The starting design is a nanobody that lies against the iron-sulfur cluster assembly accessory protein of Liberibacter asiaticus, pairing its CDR2 backbone with a target strand. All structures and binding effects described here are computed, not measured.

Target sequence: MVPIIKITDAAATQIKTILESNSDKKALRITIEGGGCSGFSYKFDLESKQSEDDIVFEKNGAQIFIDKISLAYLTNSEIDFVDNLLSKSFQIRNPNATSNCGCGTSFSI

Starting design: EVQLVESGGGLVQTGDSLRLSCAASGSITYIDGMAWFRQAPGKQRELVARVDSDGVKTYADFAKVRFTISRDTAKQTVYLQMSSLRPEDTAVYYCAVETPAGDYWGQGTQVTVSS

In silico complex, binder last:
Amino acid sequence: MVPIIKITDAAATQIKTILESNSDKKALRITIEGGGCSGFSYKFDLESKQSEDDIVFEKNGAQIFIDKISLAYLTNSEIDFVDNLLSKSFQIRNPNATSNCGCGTSFSI
Amino acid sequence: EVQLVESGGGLVQTGDSLRLSCAASGSITYIDGMAWFRQAPGKQRELVARVDSDGVKTYADFAKVRFTISRDTAKQTVYLQMSSLRPEDTAVYYCAVETPAGDYWGQGTQVTVSS
């Protein structure tokens, strides 16, 4: 059995805050897309309805939807929310990534 | 060595609820996660739900609306509350426990949902 996704308290709190402001949305969707400066990129969306192939992650009431294909690229990743001088954004710490773009939204395997 | 004791399975009708329990015992220093899997005849074993030591719950798509996983850490027990059961939920349900020493599996409990 493999640990799938970690979610920090900061990320869970931020997801709940965003969803409170978007009452028709139920979850944060994370998708892996081809492209970006390192070959793959993370996409973050708000989602109202789970798709057929979605795996649902939940911590403290915060929900994340990830489709099975994207999840294969994200195994053992940690989802965090960072608020510092340089960024106020979700960050993914992906142990499967061999490089990351300077912008923090792209990676390669 | 970890031992798992499952309970709560049975024969029910469409629309009924069931609560599965699984208690872990034995030489347990740390549990990384506890989970429920299921296997219908002729199908591969599939995840139903998992909860880790940090409280992150993971649900298969078919489970989120109708099933809830919870854990009593003091009792080292995991529960699966199953609501609005359908015939396609008919399967053997297996408890699993993840530890640094490896994964442990229960013998399974049959859930049968008739129309």
């Amino acid at each position: 059995m493999v640990p799938i996704i970690k979610i920090t308290d900061a990320a869970a709190t931020q997801i709940k805050t965003i969803l409170e402001s978007n009452s028709d949305k139920k979850a944060l969707r994370i998708t892996i897309e081809g492209g970006g400066c390192s070959g793959f990129s993370y996409k973050f969306d708000l989602e109202s309805k789970q798709s057929e192939d979605d795996i649902v992650f939940e911590k403290n009431g915060a929900q994340i939807f990830i489709d099975k294909i994207s999840l294969a690229y994200l195994t053992n990743s940690e989802i965090d929310f960072v608020d510092n001088l340089l960024s106020k954004s979700f960050q993914i710490r992906n142990p499967n990534a061999t490089s990351n773009c300077g912008c923090g939204t792209s990676f390669s395997i | 060595e970890v031992q798992l004791v499952e309970s709560g399975g049975g024969l029910v009708q469409t629309g009924d609820s069931l609560r599965l329990s699984c208690a872990a015992s034995g030489s347990i220093t740390y549990i990384d996660g506890m989970a429920w899997f299921r296997q219908a005849p002729g199908k591969q074993r599939e995840l139903v739900a998992r909860v880790d030591s940090d409280g992150v719950k993971t649900y298969a798509d078919f489970a989120k609306v109708r099933f809830t996983i919870s854990r009593d850490t003091a009792k080292q027990t995991v529960y699966l509350q199953m609501s609005s059961l359908r015939p396609e939920d008919t399967a053997v349900y297996y408890c699993a426990v993840e530890t640094p020493a490896g994964d442990y599996w229960g013998q399974g409990t049959q859930v049968t949902v008739s129309s």

Numbering runs sequentially along each chain, not by an antibody scheme, and substitutions always refer to the binder. Binder Lys57 and Tyr59 form backbone hydrogen bonds with target Glu58 and Val56, respectively. Nearby, binder Asp52 and Asp54 form salt bridges with target Lys6, while binder Phe37, Glu98 and Asp103 gather around target Met1.

## Trial 1

Binder Arg50 grazes target Val2, Tyr59 pairs with the target strand, and Asp103 rests on target Met1. What does R50K/Y59F/D103G do?

Prediction: It is very harmful, leaving no reliable binding pose. Lost packing near the target's N-terminus may contribute. The starting design remains the current lead.

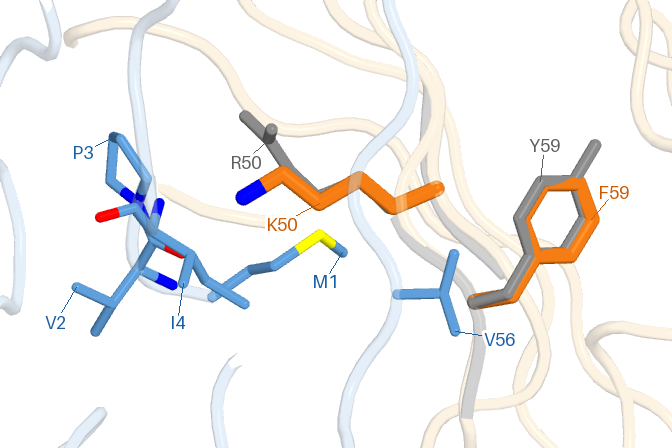
R50K/Y59F overlaid on the earlier pose near target Val2 and Val56, with old side chains gray, new ones orange and target residues blue. The close-ups each come from a single predicted structure, whose polar contacts are dashed; the discussion ignores those that don't recur across predictions.

## Trial 2

Binder Val56 touches target Ile7 and Lys59. What if it changes along with the strand-pairing Tyr59 and with Asp103, beside target Met1, in V56Y/Y59I/D103L?

Prediction: Great harm is expected, and the binder cannot be placed confidently. Tyrosine may be too bulky at position 56, though its effect is not isolated.

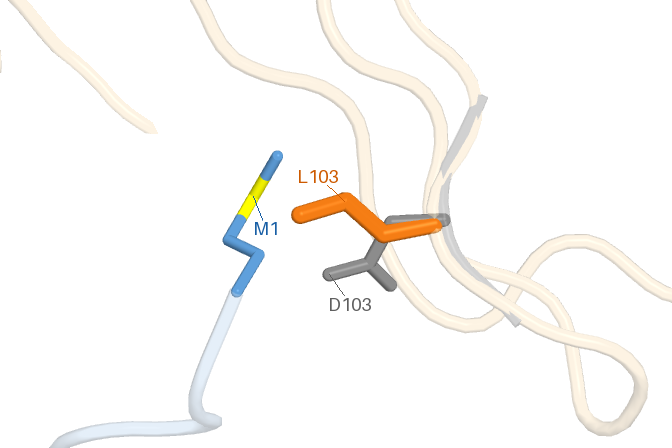
D103L overlaid on the earlier pose beside target Met1.

## Trial 3

Binder Gly33 has no steady contact, Asp54 bridges to target Lys6, and Thr58 lies against target Phe57. How does G33A/D54E/T58A fare?

Prediction: The set is helpful and becomes the current lead. Ala33 still lacks a steady partner, Glu54 only brushes target Lys59, and Ala58 keeps the contact with target Phe57. A small nonpolar side chain may suit that ring, and the salt bridge from position 54 appears dispensable.

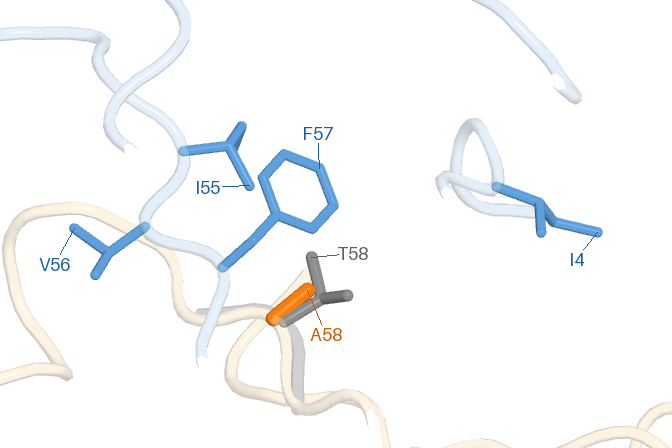
T58A near target Ile55, Val56 and Phe57.

## Trial 4

Binder Asp52 now grazes target Ile5 and Lys6, Tyr59 bonds to target Val56, and Ala96 meets target Met1. What follows from D52E/Y59F/A96V?

Prediction: No dependable pose emerges from this very harmful combination. The larger side chains at 52 and 96 might crowd their surroundings, but the contacts do not identify a cause.

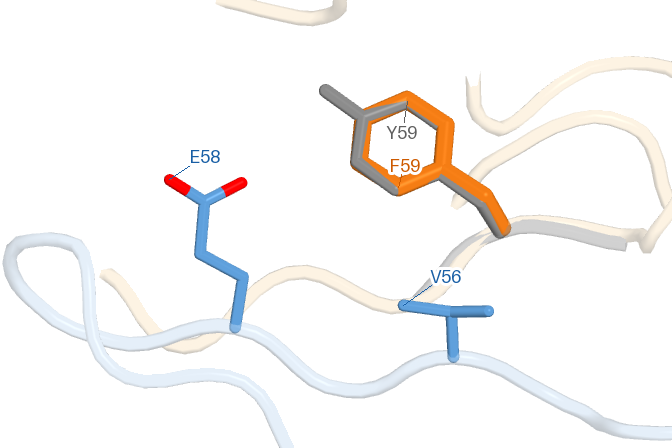
Y59F overlaid on the earlier pose near target Val56 and Glu58.

## Trial 5

What does V56L/Y59F do, given that binder Val56 sits against target Ile7 and Lys59 while Tyr59 pairs with the target strand?

Prediction: This pair is helpful and is carried forward. Leu56 reaches target Ile5, Ile7 and Phe57, while Phe59 keeps the backbone bond. Leucine's longer reach probably suits this hydrophobic patch. Y59F also appeared in two harmful sets, which suggests its companions caused the trouble there.

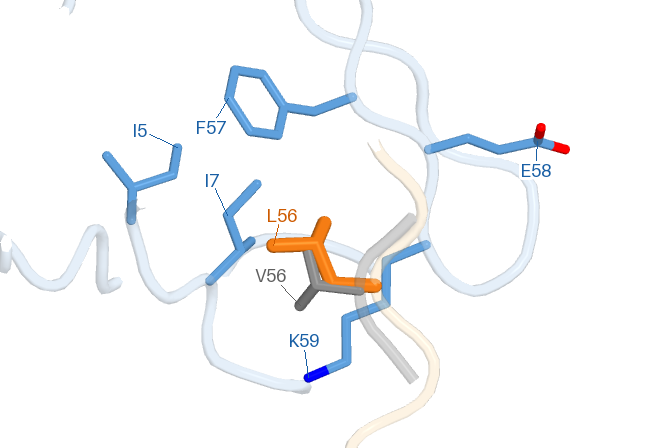
V56L among target Ile5, Ile7 and Phe57.

## Trial 6

Binder Leu56 covers that patch, Phe59 bonds to target Val56, and Glu98 leans on target Met1. What comes of L56E/F59Y/E98D?

Prediction: The change is highly harmful, with no convincing pose. A likely reason is the cost of stripping water from a charged glutamate to set it against nonpolar side chains.

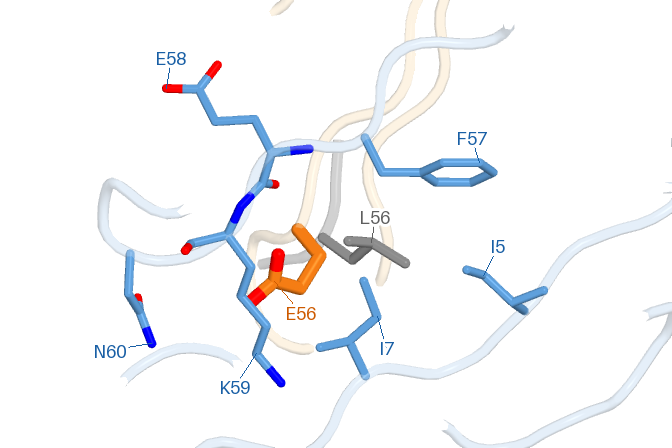
L56E overlaid on the earlier pose near target Ile5, Ile7 and Phe57.

## Trial 7

Binder Arg50, Phe59 and Glu98 contact target Ile4, Val56 and Met1, respectively. How does R50K/F59L/E98D compare with the current lead?

Prediction: It is very harmful, and the binder's placement becomes uncertain. Every charge is preserved, so side-chain shape or reach may matter, including the loss of the ring at 59.

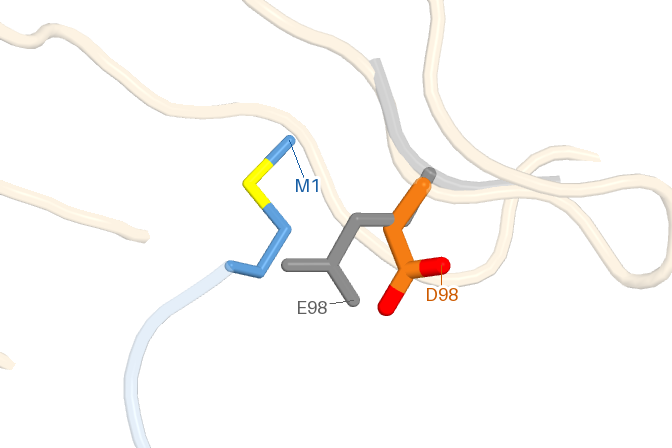
E98D overlaid on the earlier pose beside target Met1.

## Trial 8

Binder Leu56 occupies the hydrophobic patch, Lys57 pairs with target Glu58, and Ala58 faces target Phe57. What is the effect of L56Y/K57R/A58H?

Prediction: Severe harm results, without a credible pose. Two bulky rings could plausibly hold the paired strands apart.

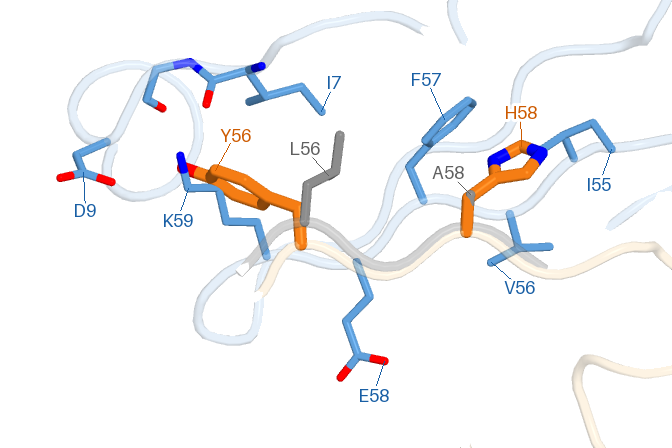
L56Y/A58H overlaid on the earlier pose near target Ile7, Ile55 and Phe57.

## Trial 9

Binder Asp32 has no steady partner, Phe59 bonds to target Val56, and Ala96 touches target Met1. What happens with D32E/F59W/A96Q?

Prediction: Together they are helpful, and this variant becomes the current lead. Trp59 keeps the backbone bond and also lies against target Glu58. Glu32 makes no steady contact, and Gln96 only skims target Met1.

Elsewhere, binder Asp52 regains its salt bridge with target Lys6, while binder Phe37, Glu98 and Trp105 lose their packing against target Met1. The broad indole ring and the restored bridge may outweigh those losses.

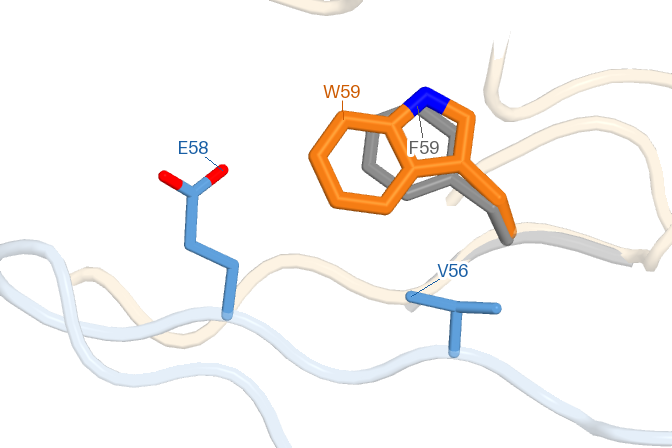
F59W beside target Val56 and Glu58.

## Trial 10

Binder Arg50 rests on target Ile4, Asp52 bridges to target Lys6, and Trp59 contacts target Val56 and Glu58. How does R50N/D52R/W59F fare?

Prediction: The set is very harmful and yields no trustworthy pose. Arginine at 52 would face a positively charged lysine, probably turning attraction into repulsion, and the smaller ring at 59 may give up packing.

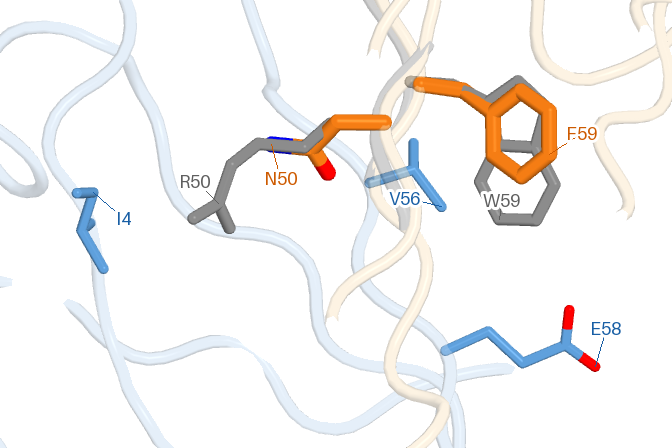
R50N/W59F overlaid on the earlier pose near target Ile4, Val56 and Glu58.

## Trial 11

Binder Glu54 brushes target Lys6 and Lys59, Leu56 covers the hydrophobic patch, and Trp59 lies along the target strand. What does E54D/L56S/W59F do?

Prediction: It does great harm, leaving the pose unresolved. Small, polar serine probably cannot replace leucine's packing, though losing tryptophan may also count.

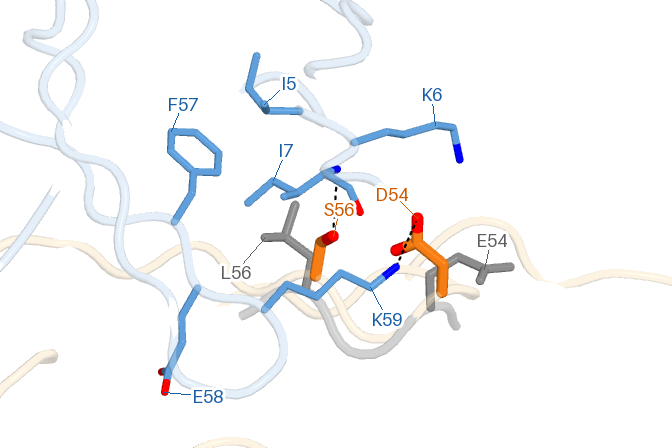
E54D/L56S near target Ile5, Lys6, Ile7, Phe57 and Lys59.

## Trial 12

Binder Leu56 touches target Ile5, Ile7 and Phe57, Trp59 leans on target Glu58, and Glu98 grazes target Ile4. What about L56I/W59Y/E98D?

Prediction: Although a pose survives, the change is very harmful. Ile56 meets target Lys6, Ile7 and Lys59, losing target Ile5 and Phe57. Tyr59 retains only the backbone bond, and Asp98 skims target Met1. Isoleucine branches closer to the backbone than leucine and may fit the patch less well, compounding the packing lost at 59.

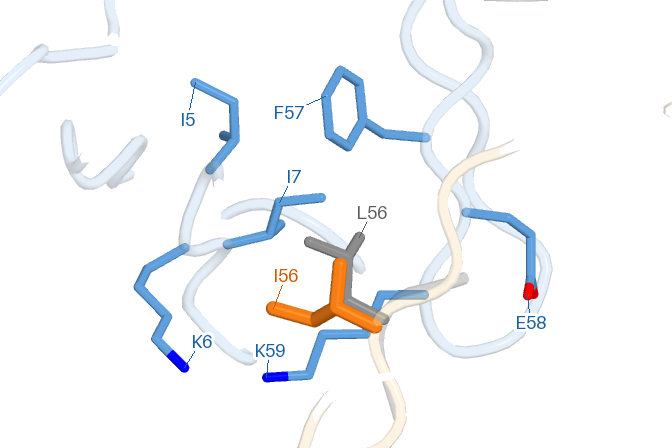
L56I among target Ile5, Lys6, Ile7, Phe57 and Lys59.

## Trial 13

Binder Arg50 rests on target Ile4, which Glu98 grazes, and Glu54 lightly touches target Lys6 and Lys59. What follows from R50G/E54G/E98H?

Prediction: The set is harmless but brings no clear gain, so the current lead stays. Gly50 has no steady contact, Gly54 brushes target Lys59, and His98 settles against target Val2 and Ile4.

Binder Ala35 and Phe37 gain packing with target Val2 and Met1, respectively, and binder Gln96 hydrogen-bonds to the backbone of target Val2. In exchange, binder Leu47 leaves target Val2, Asp52 loses its salt bridge, and Asp61 loses a hydrogen bond to target Asp53. These gains and losses may roughly cancel.

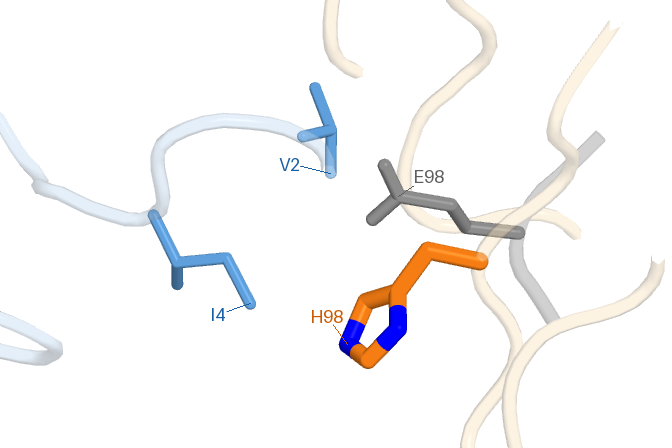
E98H beside target Val2 and Ile4.

## Trial 14

Binder Leu56 and Ala58 both touch target Phe57, with the leucine also reaching target Ile5 and Ile7. How does L56I/A58T compare?

Prediction: The pair is strongly harmful, and no reliable pose remains. Both newcomers branch next to the backbone, which may hinder close packing. The starting design accommodates Thr58, so threonine alone need not prevent docking.

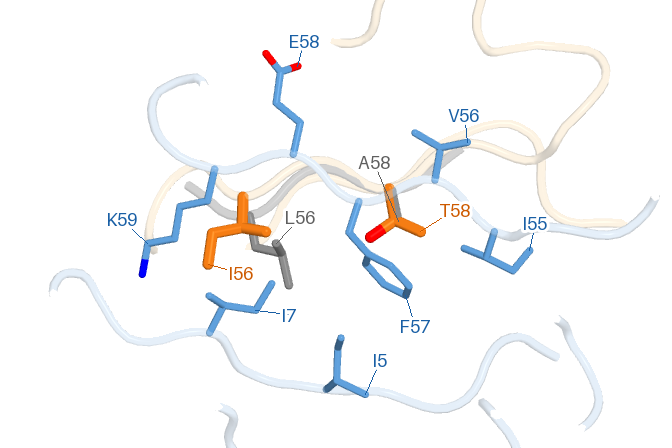
L56I/A58T overlaid on the earlier pose near target Ile5, Ile7 and Phe57.

## Trial 15

Binder Gly55 skims target Glu58 and Lys59, Trp59 contacts target Val56 and Glu58, and Glu98 grazes target Ile4. What does G55K/W59V/E98R do?

Prediction: Great harm is expected, with no clear placement. Valine lacks tryptophan's broad surface, and replacing glycine may strain the CDR2 turn.

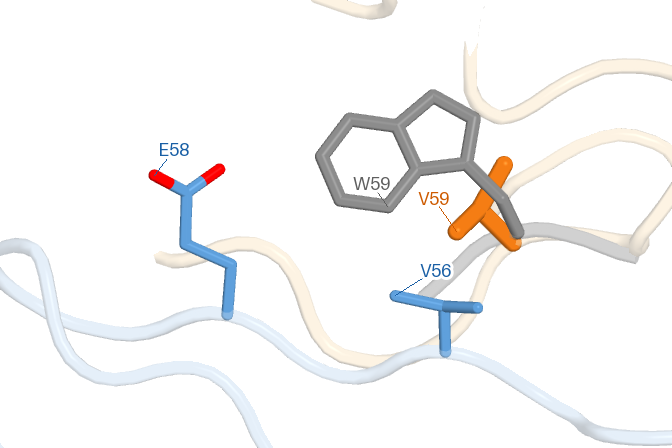
W59V overlaid on the earlier pose near target Val56 and Glu58.

## Trial 16

Binder Glu54 brushes target Lys6 and Lys59, Leu56 fills the hydrophobic patch, and Lys57 pairs with target Glu58. What comes of E54D/L56P/K57Y?

Prediction: This combination is very harmful and gives no dependable pose. Proline restricts the backbone and may distort the strand pairing next to it.

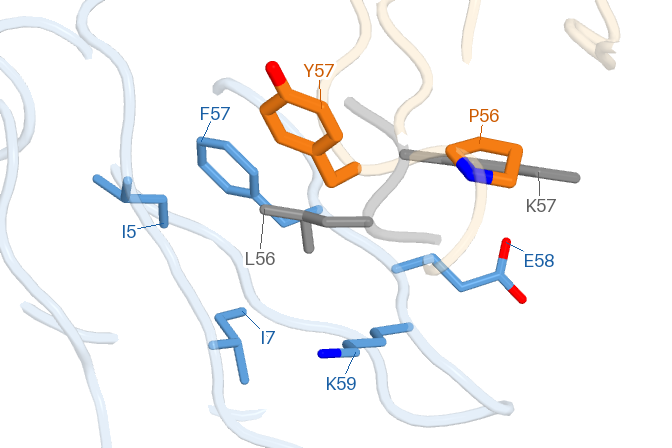
L56P/K57Y overlaid on the earlier pose near target Ile7, Phe57 and Glu58.

## What this target wants

The best design comes from trial 9 and carries D32E/G33A/D54E/V56L/T58A/Y59W/A96Q. It is predicted to be far better than the start, with moderate confidence in its modelled interface.

Final design: EVQLVESGGGLVQTGDSLRLSCAASGSITYIEAMAWFRQAPGKQRELVARVDSEGLKAWADFAKVRFTISRDTAKQTVYLQMSSLRPEDTAVYYCQVETPAGDYWGQGTQVTVSS

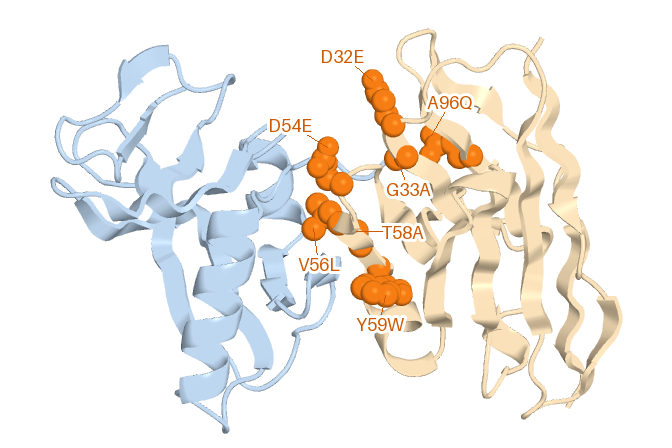
The whole final complex, with the target pale blue, the binder pale orange and side chains that differ from the start as orange spheres.

The predictions favor a CDR2 that pairs with the target strand through the backbones of binder positions 57 and 59. Around that pairing, they favor leucine at 56 for target Ile5, Ile7 and Phe57, a small alanine at 58 against target Phe57, and tryptophan at 59 over target Glu58.

Binder Asp52 adds a salt bridge with target Lys6, and binder Leu47 and Arg50 cover target Val2 and Ile4. Farther along, binder Asp61 hydrogen-bonds to target Gln50, Asp53 and Asp54, despite the like charge of Asp53, while binder Lys64 rests on target Val56. Binder positions 50, 54 and 98 appear more adaptable, tolerating at least one joint replacement.

The predictions disfavor sets that put charged, small polar or aromatic residues, isoleucine or proline at 56, as well as those with extra bulk at 58, a nonaromatic residue at 59 or a positive charge at 52. Because every trial combines substitutions, each single-position preference remains an inference.